An arginine near the N terminus of the target sequence stood out in the binding site, where it met both tyrosine and aspartate side chains of an 87-residue minibinder. The target was EsiB, a bacterial secretory immunoglobulin A-binding protein. All structures and effects on binding described here were calculated, and experiments would be required to confirm them.

Target sequence: MQMPSDDSLARRIESLRFAAEDGHVESMFLLGTAYAQGKGVPRDDALAARWFHQAARKGHARARTSLAYLYSVGRGVRRDPVLAYVLLSQAVAEGDPLARDLIVRLRRCLTPQQLKEAEKRVAKQLAGTR

Starting binder: MSSSSDSEDDELAELLARRFGIRSPEALRAALRFARRYRARGRRDGDDDDELVRAFLRGVVEQLLYFQPEEPSSQAIEDVIDRALAA

Backbone model:
């Protein structure tokens, strides 16, 4: 079947969707990015967050950073800067340099109580891994 | 692997980090290298991934500019992405 060239983005999105549903982590991340930016699909921040979450569960550090960003600004999810901090801390441990920059900026926007809570949750996660 | 492409990504990442007050160019450098490789793979397969790559780069730039005192215009962000993709 021959397709016009302007249909190529639609085919790429459908290919990403198929691969993501089949468990391909990079495709989950890129599909999330497409929804977050409205490229090839109408922008849908809730769907972006869902795909980033799936990729993050499978160890995709950049997806975890992107999910944390959505929580920090309240896009597609209820704003939760404490959870965003916890997610960024995990992404830093996973080696994402973007998370390293972003966690510093987020810290400046947390109240002392929020930071204390966030660091307590991070410490609890580390204790749970032994 | 050609070192000239990596050198251009490094140089661009340093320039953009300074221009936008970004503390570490490492994130930009990693993003630019991913974008270049993903675009090249797509072109070998007959895919035009430029729009997906732009979405990725815009996401990285938006996140790196988080909490800046002055938000850059959408055009300024697109100009950065255009320069990154022209290399």
């Amino acid at each position: 079947m021959q397709m016009p060239s302007d249909d190529s983005l639609a085919r790429r999105i459908e290919s990403l969707r198929f691969a993501a549903e089949d468990g391909h982590v990079e495709s989950m991340f890129l599909l999330g990015t497409a929804y977050a930016q409205g490229k090839g699909v109408p922008r849908d921040d809730a769907l972006a967050a869902r795909w980033f979450h799936q990729a993050a569960r499978k160890g995709h550090a950049r997806a975890r950073t992107s999910l944390a960003y959505l929580y920090s600004v309240g896009r597609g999810v209820r704003r939760d800067p404490v959870l965003a901090y916890v997610l960024l801390s995990q992404a830093v441990a996973e080696g994402d340099p973007l998370a390293r920059d972003l966690i510093v900026r987020l810290r400046r926007c947390l109240t002392p109580q929020q930071l204390k809570e966030a660091e307590k949750r991070v410490a609890k996660q580390l204790a749970g891994t032994r | 692997m050609s070192s000239s492409s990596d050198s251009e990504d490094d140089e661009l990442a340093e320039l953009l980090a300074r221009r936008f007050g970004i503390r570490s160019p490492e994130a930009l450098r990693a993003a630019l290298r991913f974008a270049r490789r993903y675009r090249a793979r797509g072109r070998r397969d007959g895919d035009d991934d430029d729009e997906l790559v732009r979405a990725f780069l815009r996401g990285v730039v938006e996140q790196l500019l988080y909490f800046q005192p002055e938000e850059p215009s959408s055009q300024a962000i697109e100009d950065v992405i255009d320069r990154a993709l022209a290399a």

The first candidate, Q63S, shortened a binder helix 3 glutamine that hydrogen-bonded to target S66 and lay against Y69 and L98. It was predicted to be deleterious. Serine kept the latter contacts and touched target L102, but the hydrogen bond disappeared, as did a distant salt bridge from binder D47 to target R12. The shorter reach probably suited this pocket less well.

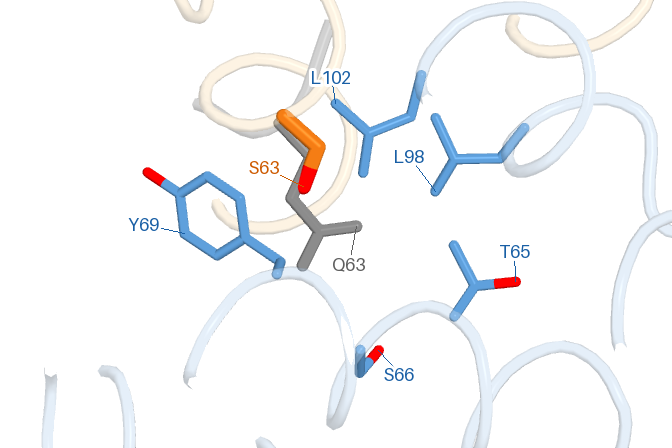
Q63S beside target S66, Y69, L98 and L102, with the old side chain in gray, the new one in orange and target residues in blue. These views use one predicted model apiece and draw its polar contacts as dashes; some don't hold up in repeat predictions, and the text doesn't count them.

L52Q replaced a helix 3 leucine that rested on target L16. The predicted effect was strongly negative. No reliable binding pose emerged, suggesting that a polar amide was a poor partner for this hydrophobic surface.

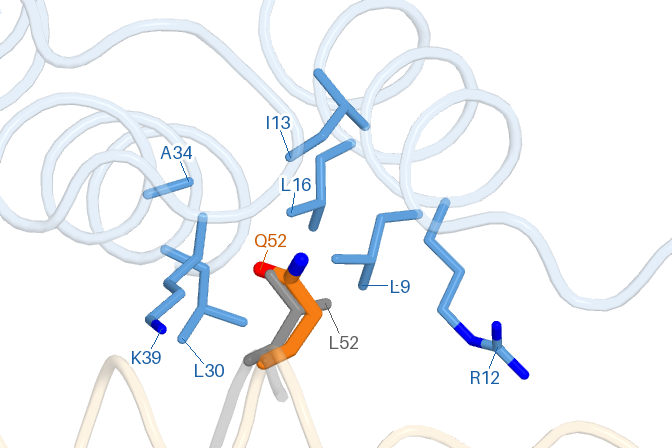
L52Q with target L9, R12, L16 and L30.

G59S/Q63M altered a helix 3 glycine that grazed target Q37, together with the glutamine bonded to target S66. The pair was predicted to be neutral and was not kept. Binder S59 leaned on target Q37, while M63 met target Y69, L98 and L102 without the hydrogen bond. Methionine's length or the added serine contact may have made up for that loss.

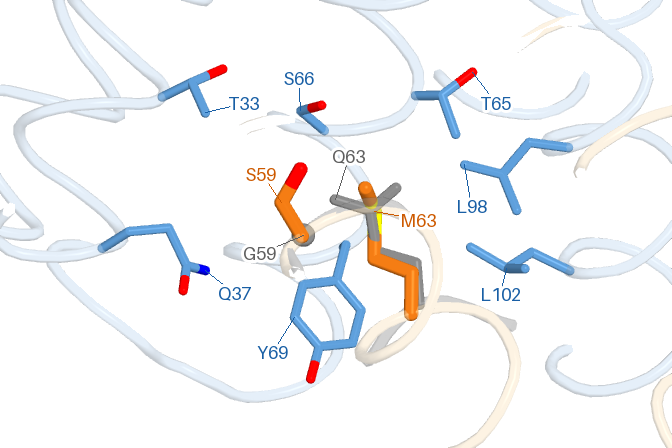
G59S/Q63M near target Q37, S66, Y69 and L98.

F67M changed a phenylalanine in the loop after helix 3, which covered target R105, L106 and C109. This too was predicted to be neutral, and the starting design stayed in place. Methionine retained only the C109 contact, so the ring's broader coverage appeared dispensable.

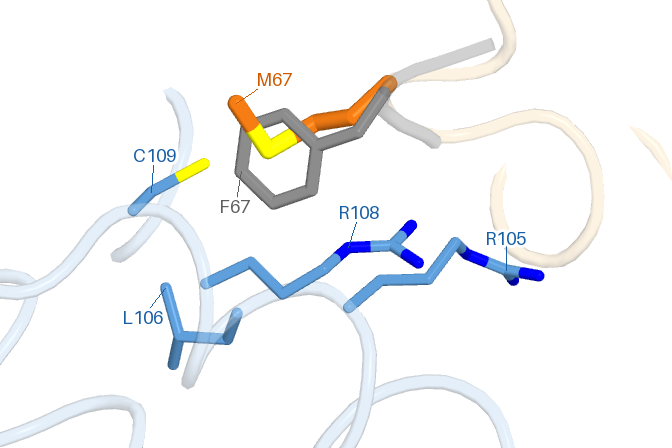
F67M beside target R105, L106 and C109.

F56P/Q63S combined proline at a helix 3 position touching target F29 with serine at the position bonded to target S66. It was predicted to be highly deleterious, and the complex could not be modelled with confidence. Proline would both remove an aromatic contact and disrupt the helix, which plausibly explained a larger penalty than that of Q63S alone.

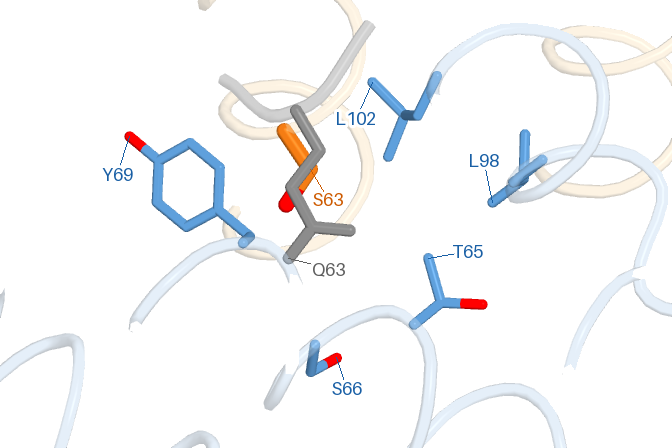
The Q63S replacement of this pair, with target S66, Y69 and L98.

In helix 2, Y38D replaced a tyrosine that hydrogen-bonded to target R12 and sat against L30. The predicted effect was large and negative, leaving no dependable pose. Although aspartate can pair with arginine, it probably lacked the reach and nonpolar surface to serve both target residues.

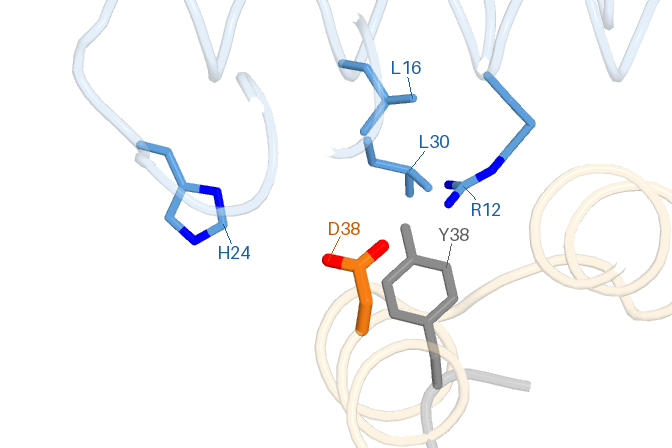
Y38D with target R12, L16 and L30.

A27E put an acid in place of a helix 2 alanine nestled against target P97 and L98. It was predicted to be deleterious. Glutamate touched only L98; binder E26 also lost target P97, and binder L64 lost target D101. A larger, charged group may have fitted poorly on this nonpolar patch flanked by acidic residues.

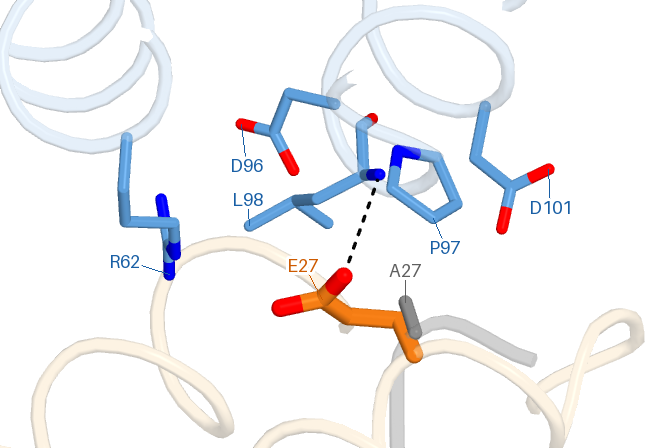
A27E near target D96, P97, L98 and D101.

E62D shortened a helix 3 glutamate that hydrogen-bonded to target Q37 and formed a salt bridge with R75. The replacement was predicted to be neutral and was set aside. Aspartate only brushed target Q37 and Y69, while binder Y38 gained contact with target E26. The lost polar bonds apparently contributed little, perhaps because water competed for them.

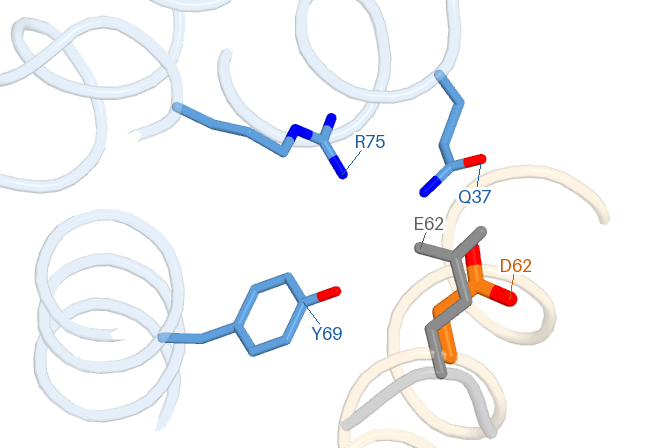
E62D with target Q37, Y69 and R75.

L64R/Y66H changed the end of helix 3 and the following loop. The leucine had touched target L98 and D101, and the tyrosine had lain against target Y69, S72 and V73, bonding to the S72 backbone. Both backbones had hydrogen-bonded to target R105. The predicted effect was strongly negative, with no trustworthy pose. A positive charge near R105, a smaller ring, or both could have been responsible.

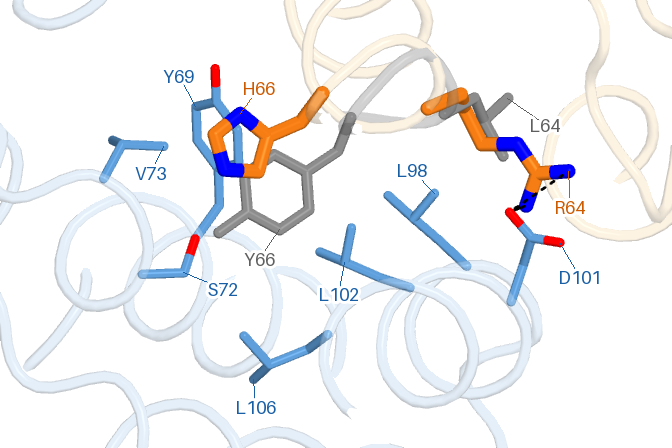
L64R/Y66H among target Y69, S72, V73, L98 and D101.

R41Q/L52K replaced a helix 2 arginine with no persistent target contact and the leucine on target L16. It was predicted to be severely deleterious, and the binder could not be placed reliably. The replacements were not separated, but the resemblance to L52Q suggested that position 52 needed a hydrophobic side chain.

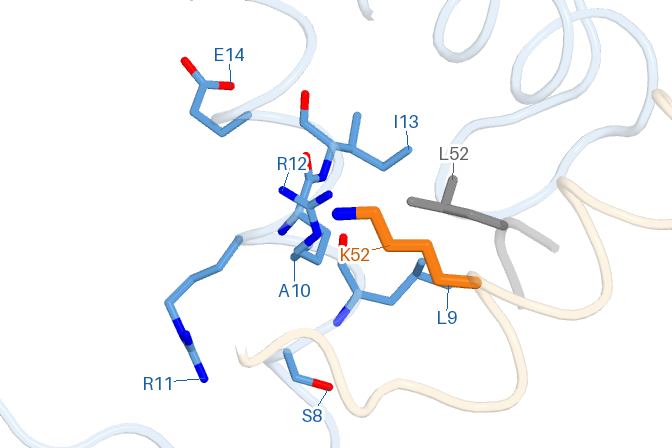
L52K, overlaid on the earlier design's pose, near target L9, R12 and I13.

V60R lengthened a helix 3 valine that scarcely reached target R62 and L98. It was predicted to be beneficial, and the candidate became the best design so far. Arginine lay along both residues and formed a salt bridge with target D96, gains that presumably outweighed the like charge of R62. Binder F34 and F56 also met target R62, although F34 lost target L30 and binder D47 lost target R12.

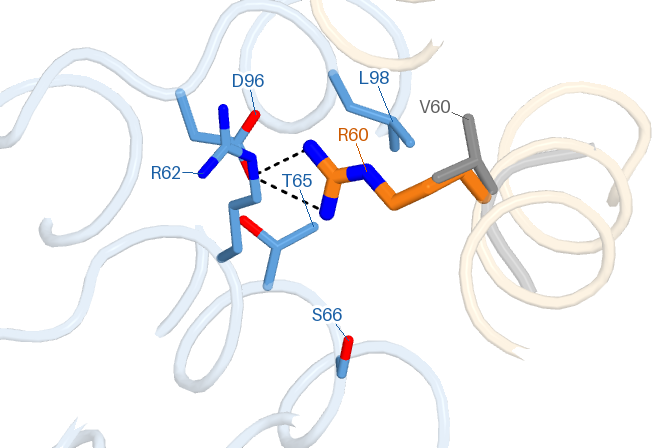
V60R with target R62, D96 and L98.

On that background, A27Q/E51D altered the alanine against target P97 and L98 and a helix 3 glutamate that touched target L9 and paired with K39. The predicted effect was strongly negative. Glutamine kept alanine's contacts and added a hydrogen bond to the P97 backbone, whereas aspartate kept L9 but lost the salt bridge. That loss or crowding at position 27 may have mattered, though the contacts did not clearly account for so large a penalty.

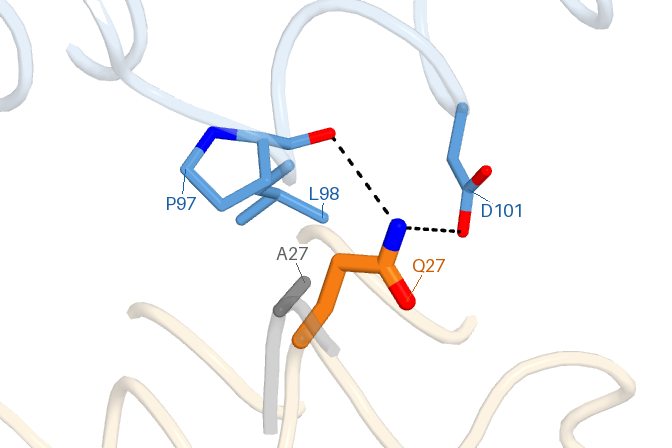
A27Q beside target P97, L98 and D101.

G59T/F67N replaced the glycine beside target Q37 and the loop phenylalanine, which by then touched target L102, R105, L106 and C109. The predicted effect was positive, and both were carried forward with V60R. Threonine contacted target T33 and hydrogen-bonded to Q37; asparagine bonded to the target R105 backbone and still touched C109. Binder D47 regained its salt bridge with target R12, and binder L52 reached target L9. Either new hydrogen bond could have helped, so neither replacement could be credited alone.

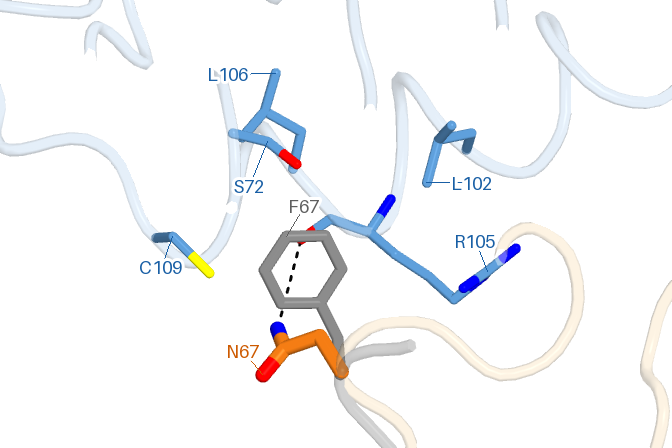
F67N near target L102, R105, L106 and C109.

F20L changed a helix 1 phenylalanine that made no lasting contact with the target. It was predicted to be beneficial and joined the best design so far. Leucine likewise stayed off the interface, and the only new contact was between binder Q68 and target R105. The contacts offered no direct explanation, although altered packing within the binder was possible.

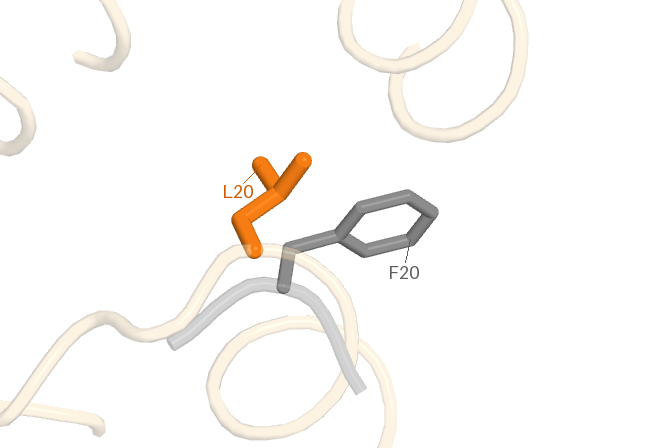
F20L, with no target residue near enough to be drawn.

R41E/N67F reversed the charge of the noncontacting helix 2 arginine and restored phenylalanine where asparagine bonded to the target R105 backbone and touched C109. The pair was predicted to be deleterious and was dropped. The ring again covered target L102, R105, L106 and C109, but the hydrogen bond vanished, and binder Y66 and Q68 no longer rested on R105. Asparagine may have seated the loop better, though an effect of R41E could not be excluded.

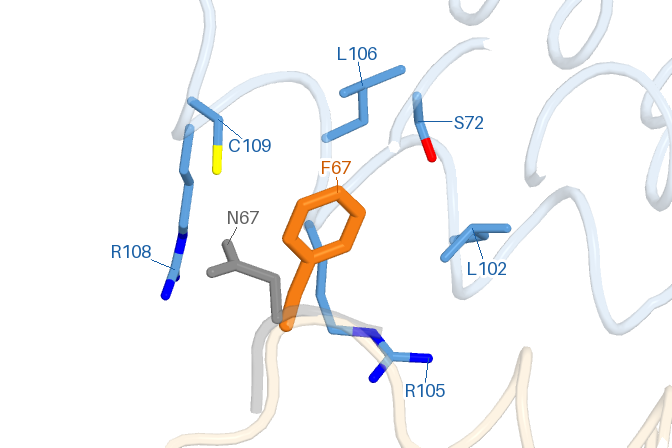
N67F with target L102, R105, L106 and C109.

R60D reversed the charge of the binder arginine that paired with target D96 and lay along R62 and L98. The predicted effect was strongly negative, and no credible pose was found. Any attraction to R62 was apparently insufficient: aspartate probably repelled D96 and offered L98 less nonpolar surface than either valine or arginine.

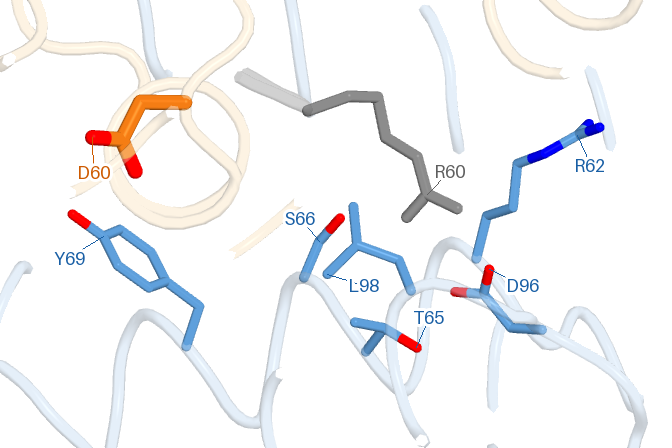
R60D, overlaid on the earlier design's pose, near target R62, D96 and L98.

The best design overall carried F20L/G59T/V60R/F67N. Their combined predicted effect relative to the start was large and positive, and the interface was modelled with confidence.

Final binder: MSSSSDSEDDELAELLARRLGIRSPEALRAALRFARRYRARGRRDGDDDDELVRAFLRTRVEQLLYNQPEEPSSQAIEDVIDRALAA

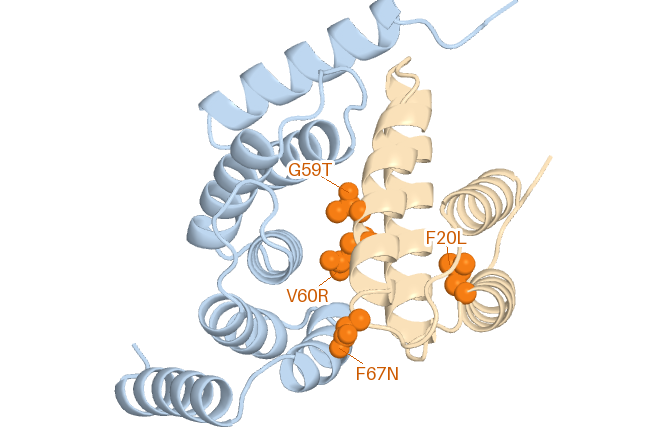
The whole final complex, with the target in pale blue, the binder in pale orange and side chains that differ from the start as orange spheres.

Taken together, the predictions favored a binder whose helix 3 presented hydrophobic side chains at 52 and 56, with leucine against target L9 and L16 and phenylalanine against F29 and L30. On helix 2, they favored tyrosine at 38, spanning target R12 and L30, and a small residue at 27 against target P97 and L98. Position 60 did best with arginine, long enough to cover target L98 and pair with D96. Threonine at 59 and asparagine at 67 were favored as a pair, bonding to target Q37 and the R105 backbone, and leucine was preferred at 20, outside the interface. Aspartate at 62 and methionine at 67 were tolerated.

The predictions disfavored polar residues at 52, acids at 27, 38 or 60, and serine at 63, where glutamine reached target S66. Less directly, because the evidence came from paired replacements, they argued against proline at 56 and for keeping binder E51 opposite target K39, L64 against target L98, and Y66 against target Y69, S72 and V73.